Researcher: The target is an antibiotic biosynthesis monooxygenase from Novosphingobium, possibly one domain of it: MLLVIGHLRFPAGARAGVLAALAEITRETRAEPGCLFYDFAEDVLEPDCFRVSEGWRDAEALRGHWASAHMDRFRAAREALGMSERVVTLYETAGPTEI

The starting binder is a nanobody: QVQLVESGGGLVQAGGSLRLSCAASGRTSSIRATGWFRQAQGKEREFVATIIFRLGLTYYTNSVKGRFTISRDDATNTVYLQMNSLKPEDTAIYYCAAFTNPVGIIIDPEGGYDYWGQGTQVTVSS

Predicted starting complex, target first:
């Protein structure tokens, strides 16, 4: 199981476009085989910071996501919206443990 | 410490091919991923491609998908960037970079690299 945890930042004036782009990539990504979860959330203290959390069954599932047409569109949309920061970390895990 | 040396740059006609090499030395067993970046004159350095070693995952910026291939030779600690169907817009200094974070964190494919090479010039003539 792979986890992807991070955040994206955009200019304040781009907010409406950002929310539309994030909603689109979220809907399409959640439909992918091997997507366990795919979530964006606004940071409660930092406007313009959008946190992402992704779960992938395996490396092949994540490779398929990275190669997808909806990711191609999302990368173009991020650039057009003026994304100023992207910090994303990939973790390899044995899977979930209940706590 | 990790040292990275790029080679294979040069002048090529549009539509041509080049293969860049990134040779790593020093604490090479600590490297988790290697990426390629490029910087055109007057522009910011931009991400091109990465390979994540343990997972065998490759990741490309949109403008090079289908044209560039990143690969690794474990025996020689060398990462390659095969560049096909080159365009004048690909003209830049190309840098390789390594991520060596000691904890089980696998790098952001577009950022977070901690060692950098000196770069190799690629010039694509029309």
């Amino acid at each position: 199981m792979l986890l992807v945890i991070g955040h994206l930042r955009f200019p304040a004036g781009a907010r409406a476009g950002v929310l539309a782009a994030l909603a689109e990539i979220t809907r399409e990504t959640r439909a992918e085989p091997g997507c366990l979860f795919y979530d964006f959330a606004e940071d409660v203290l930092e406007p313009d910071c959008f946190r992402v959390s992704e779960g992938w069954r395996d490396a092949e599932a994540l490779r398929g996501h990275w190669a997808s047409a909806h990711m191609d569109r999302f990368r173009a949309a991020r650039e057009a919206l003026g994304m100023s920061e992207r910090v994303v970390t990939l973790y390899e895990t044995a899977g979930p443990t209940e706590i | 410490q990790v040292q990275l040396v790029e080679s294979g740059g040069g002048l090529v006609q549009a539509g041509g091919s080049l293969r860049l090499s990134c040779a790593a030395s020093g604490r090479t067993s600590s490297i988790r991923a290697t990426g390629w970046f490029r910087q055109a004159q007057g522009k910011e350095r931009e991400f091109v491609a990465t390979i994540i070693f343990r997972l065998g995952l490759t990741y490309y910026t949109n403008s090079v998908k289908g044209r560039f291939t990143i690969s690794r030779d474990d025996a020689t600690n060398t990462v390659y960037l095969q560049m096909n169907s080159l365009k004048p817009e690909d003209t830049a200094i190309y840098y390789c970079a390594a991520f060596t974070n000691p904890v089980g964190i696998i790098i952001d494919p577009e950022g977070g690299y901690d060692y950098w090479g000196q770069g190799t010039q690629v010039t694509v003539s029309s």

Numbering is sequential along each chain. What does the site look like?

Modeller: All structures and effects here are predicted, and none is measured. The target presents a helical face, including A59, R63, W66 and R75, beside strands carrying L2 and R86 to E92. The binder's CDR2 reaches across both, while CDR3 runs along the strand.

Researcher: What do R54→I in CDR2 and I105→Y in CDR3 do?

Modeller: Predicted affinity is much lower. The binder's R54 forms a salt bridge with target E92, which isoleucine cannot, and I105 rests against target Y91. The mutant has no reliable placement, and neither change can be singled out.

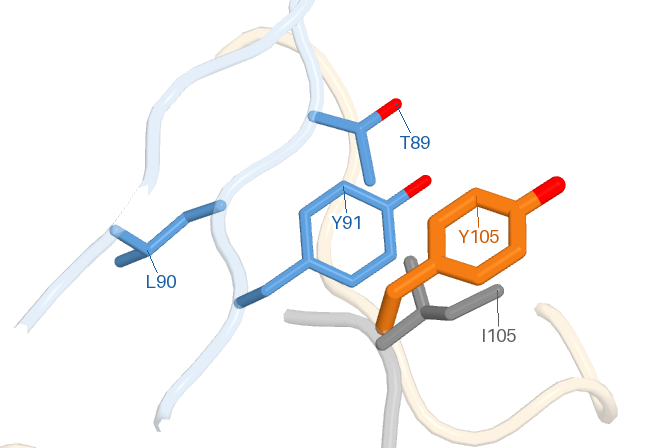
I105→Y near target T89, L90 and Y91, with the old side chain gray, the new one orange and target residues blue. The close-ups each come from a single predicted structure, whose polar contacts are dashed; only those that persist from model to model count as bonds in the text.

Researcher: And G104→Y with I106→L, both in CDR3?

Modeller: The pair is predicted to be deleterious. The binder's G104 only grazes target Y91 and E92, while I106 makes a backbone hydrogen bond with target L90. A ring replacing glycine may crowd the loop, but the mutant's position is too uncertain to tell.

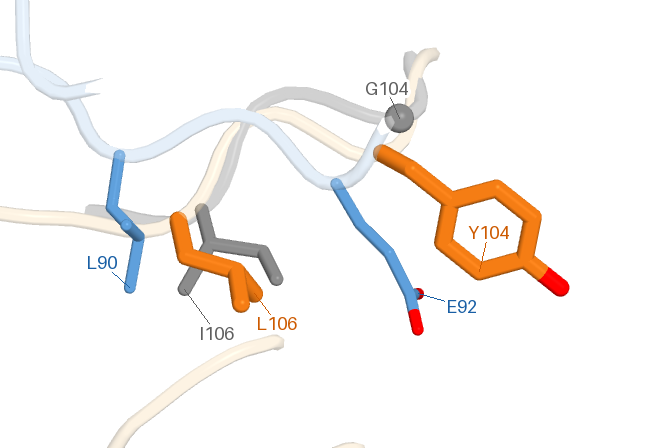
I106→L and G104→Y near target L90 and E92.

Researcher: What about I107→M with P109→E in CDR3?

Modeller: They are predicted to be neutral, so the template stays. Methionine reaches target W66 and L90, where isoleucine only brushes target V88. Glutamate gives up proline's contact with W66, and the binder's Y59 loses target R75. Gains and losses may cancel.

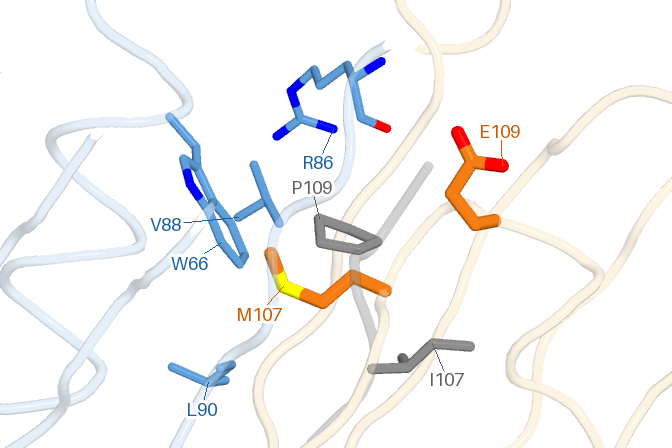
I107→M and P109→E with target W66, R86, V88 and L90.

Researcher: And P109→N alone?

Modeller: This is computed to be favorable and becomes the template. Asparagine merely skims target V87, but the binder's I107 takes over at target W66 and gains a backbone hydrogen bond with target V88. The backbone bond to target L90 moves from binder I106 to I105. Removing the rigid proline perhaps lets CDR3 realign along the strand.

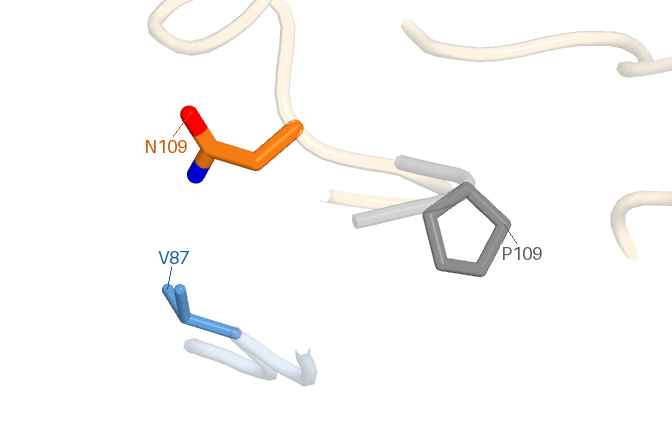
P109→N near target V87, with the old binder laid onto the new pose.

Researcher: How does L55→D in CDR2 fare?

Modeller: Predicted affinity is lower. Leucine lies against target L2 and E92. Aspartate touches target A59 instead and brings negative charge near E92, so lost hydrophobic contact and repulsion are plausible causes.

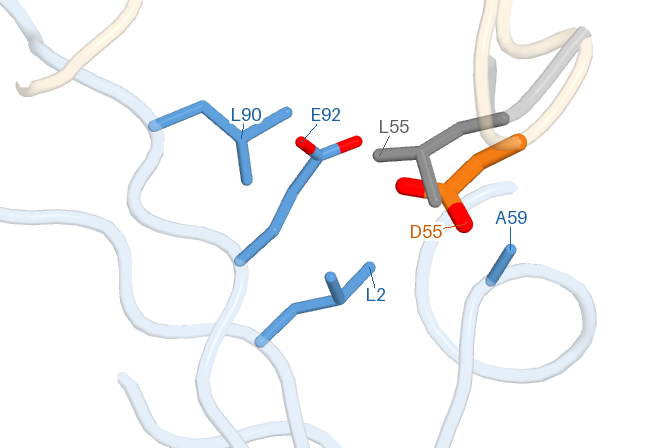
L55→D among target L2, A59, L90 and E92.

Researcher: What of G56→K in CDR2 with I106→T in CDR3?

Modeller: The mutant is predicted to be beneficial, and both changes enter the template. Lysine keeps glycine's backbone hydrogen bond to target R63. Threonine hydrogen-bonds to target T89, which isoleucine hardly reaches. A small polar side chain plausibly suits that polar neighbor, though the credit cannot be divided.

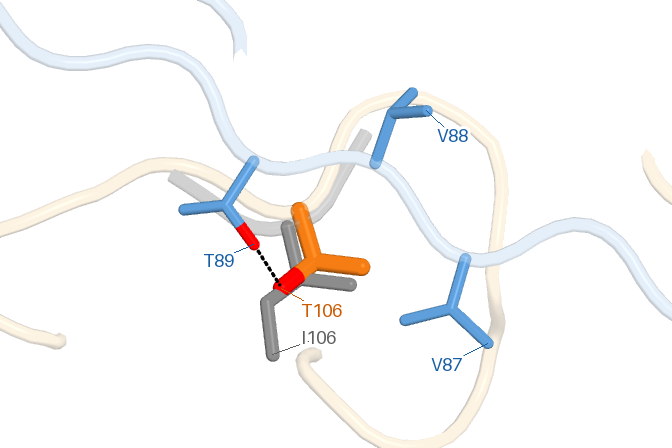
I106→T beside target V87, V88 and T89.

Researcher: And L55→I with G104→I?

Modeller: That is computed to be strongly unfavorable. At binder position 55, isoleucine keeps target L2 but loses A59 and E92. At 104, it presses against target T89 and Y91, which glycine scarcely meets, and the binder's T106 loses its hydrogen bond. Either change could contribute.

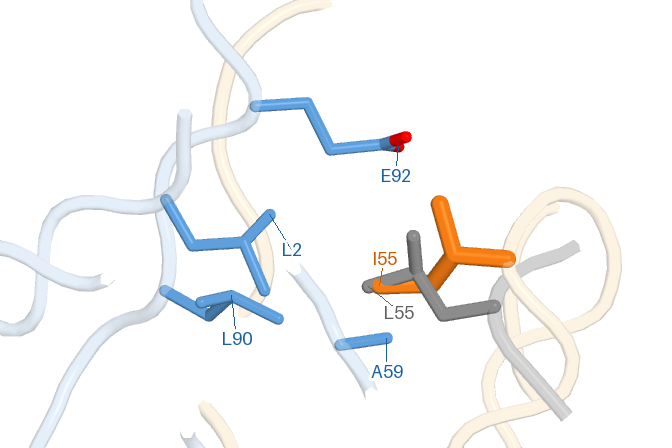
L55→I with target L2, A59, L90 and E92.

Researcher: What happens with L57→W in CDR2?

Modeller: Predicted affinity is far lower. Leucine sits against target A59, R63 and W66, and tryptophan adds L2, L62 and L90. However, the binder's L55 loses target L2, and K56 loses its backbone bond to R63. The large ring seems to displace its neighbors.

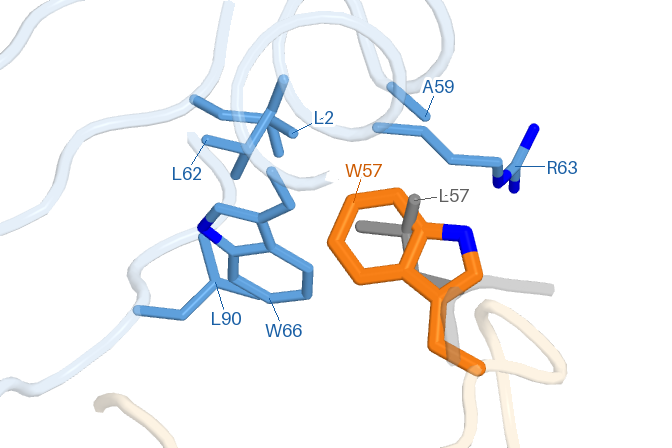
L57→W among target L2, A59, L62, R63, W66 and L90.

Researcher: And L57→Y with I105→L?

Modeller: These are predicted to be strongly deleterious. The template has L57 on the target's helix and I105 backbone-bonded to target L90, but the mutant finds no dependable binding position. Tyrosine may be too bulky, although its effect is not isolated.

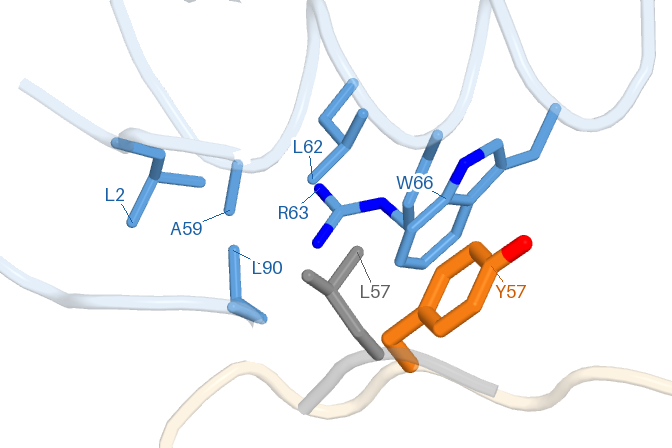
L57→Y near target A59, R63 and W66.

Researcher: What if L57→Y comes with T58→D, also in CDR2?

Modeller: Again, predicted affinity is much lower. The binder's T58 has only glancing contact with target W66, and the mutant's placement is uncertain. The shared tyrosine makes an aromatic at binder position 57 suspect, without clearing the aspartate.

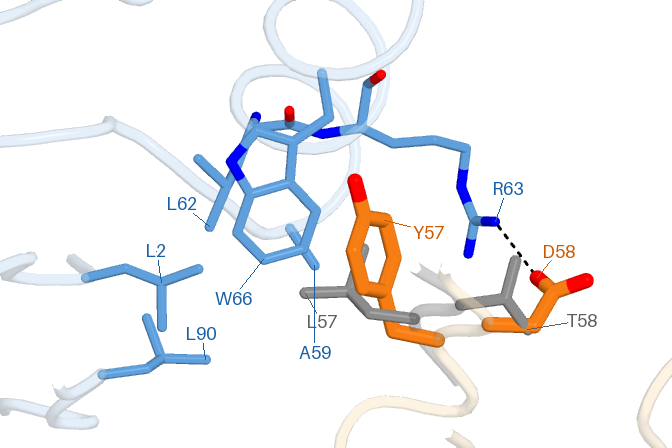
L57→Y and T58→D near target L62, R63 and W66.

Researcher: How about F99→N with D108→E in CDR3?

Modeller: Predicted affinity is higher, and this becomes the template. Neither residue at binder position 99 touches the target steadily. The longer glutamate keeps aspartate's salt bridge with target R86, and the binder's L55 gains contact with target L90. The contacts do not show which change helps.

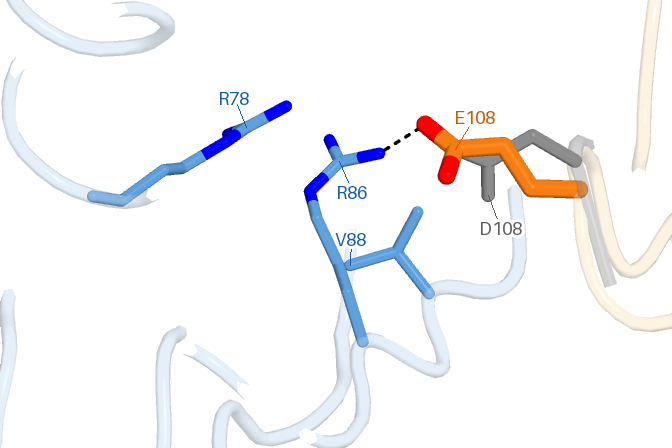
D108→E with target R78, R86 and V88.

Researcher: And R54→N with I105→S?

Modeller: The pair is computed to be unfavorable. Asparagine reduces the salt bridge with target E92 to a hydrogen bond. Serine keeps the backbone bond to target L90, but the binder's T106 and I107 lose their hydrogen bonds to target T89 and V88. Lost charge pairing and a looser CDR3 could both matter.

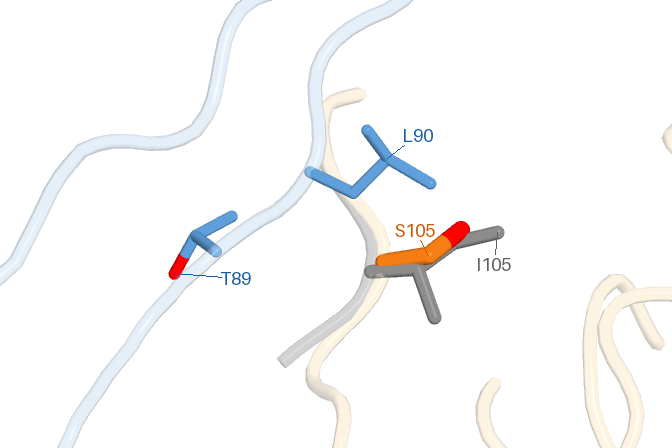
I105→S beside target T89 and L90.

Researcher: What does G104→R do?

Modeller: It is predicted to be deleterious. Arginine leans on target T89 and Y91, much closer than glycine, while the binder's T106 loses its bond to T89. The mutant with isoleucine here loses it too, suggesting that bulk disturbs the loop's fit.

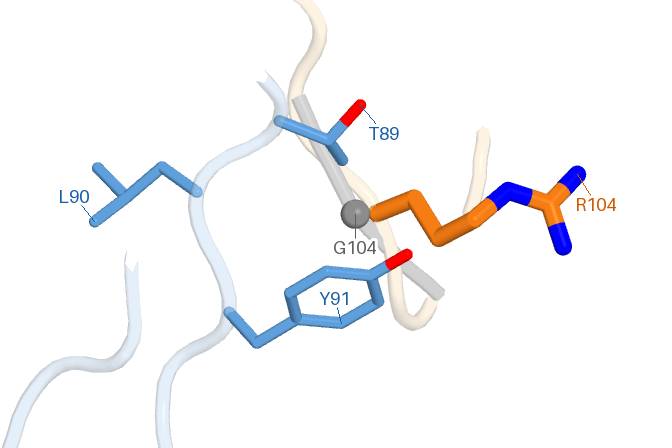
G104→R against target T89, L90 and Y91.

Researcher: And T34→I in CDR1?

Modeller: The change is predicted to be neutral and is not kept. Neither side chain makes lasting contact with the target, which probably explains the indifference.

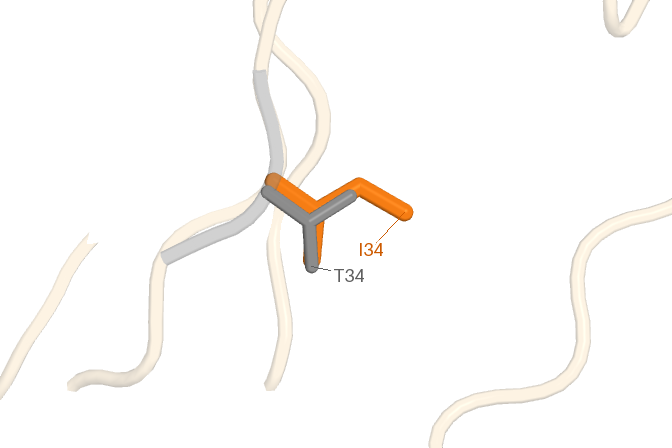
T34→I, with no target residue close enough to be drawn.

Researcher: What about Y59→R in CDR2 with I105→V?

Modeller: This mutant's predicted affinity is lower. Arginine, like tyrosine, lies against target W66, but puts positive charge near target R75. Valine preserves the backbone bond to target L90. Repulsion is a reasonable inference, though valine may share the cost.

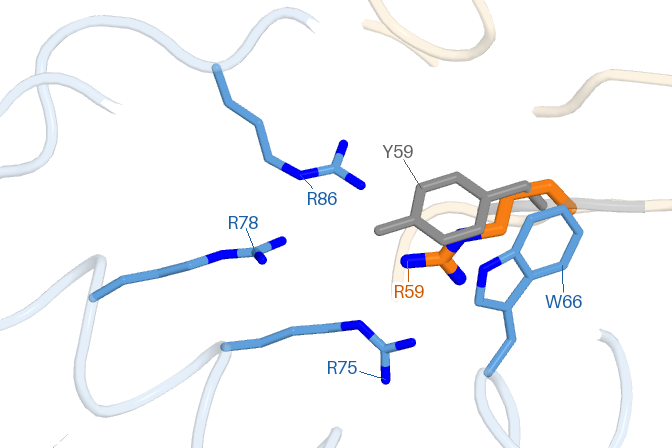
Y59→R with target W66, R75, R78 and R86.

Researcher: And L55→I by itself?

Modeller: It is computed to be unfavorable. Isoleucine retains target L2, A59 and E92 but loses L90. Both side chains are hydrophobic, so the difference is probably shape, since isoleucine branches nearer the backbone.

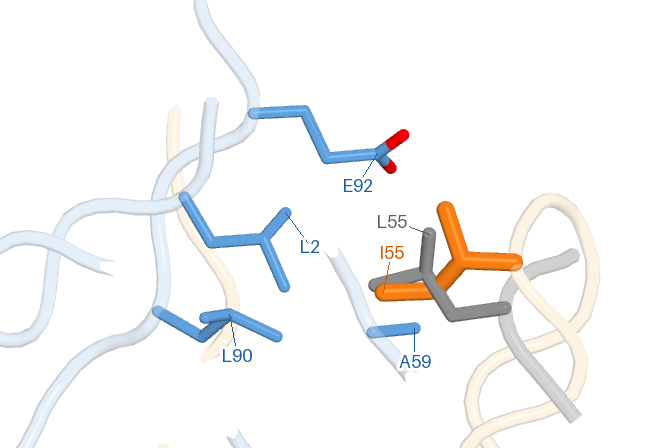
L55→I among target L2, A59, L90 and E92.

Researcher: How do L57→V and T106→K fare together?

Modeller: They are predicted to be deleterious. The shorter valine keeps target A59 and W66 but loses R63. Lysine trades threonine's hydrogen bond with target T89 for contact with V87. Either loss might account for it.

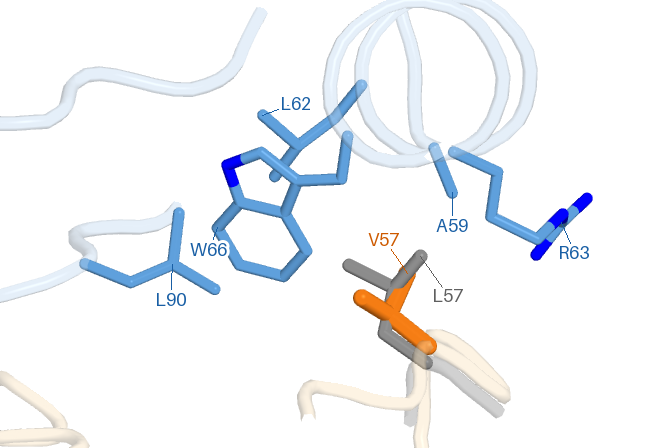
L57→V with target A59, R63 and W66.

Researcher: Which design is best overall?

Modeller: The template carrying G56→K, F99→N, I106→T, D108→E and P109→N. Its predicted affinity is much higher than the starting binder's, and its interface is modelled with confidence: QVQLVESGGGLVQAGGSLRLSCAASGRTSSIRATGWFRQAQGKEREFVATIIFRLKLTYYTNSVKGRFTISRDDATNTVYLQMNSLKPEDTAIYYCAANTNPVGITIENEGGYDYWGQGTQVTVSS

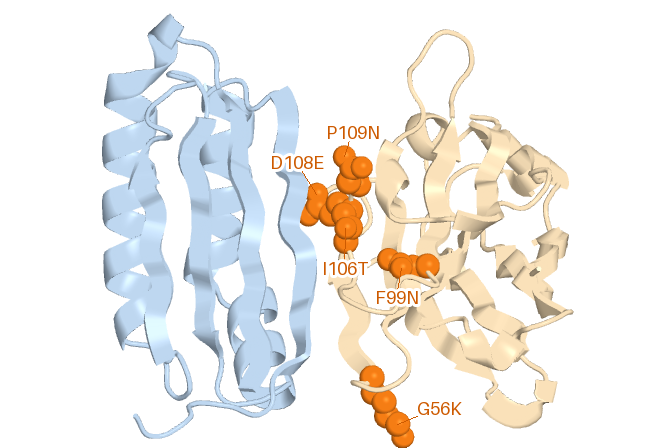
The whole final complex, with the target pale blue, the binder pale orange and side chains differing from the start as orange spheres.

Researcher: So what does this target want from a binder?

Modeller: The predictions favor a CDR3 lying along the target's strand, with binder I105 and I107 backbone-bonded to target L90 and V88, and I107 also covering W66. They favor small, polar threonine at binder position 106 facing target T89, asparagine over proline at 109, and glycine over bulky residues at 104.

In CDR2, they favor leucine at 55 and 57 for the hydrophobic surface around target L2, A59, W66 and L90, with binder Y59 against W66. The preferred design pairs binder R32 and R54 with target E92, binder E108 with target R86, and binder K65 with target D72, though those pairings are not tested singly.

They disfavor aromatics at binder position 57, isoleucine or aspartate at 55 and, less certainly, positive charge at 59 near target R75. Extra contact does not appear to pay when it costs a neighbor its hydrogen bond.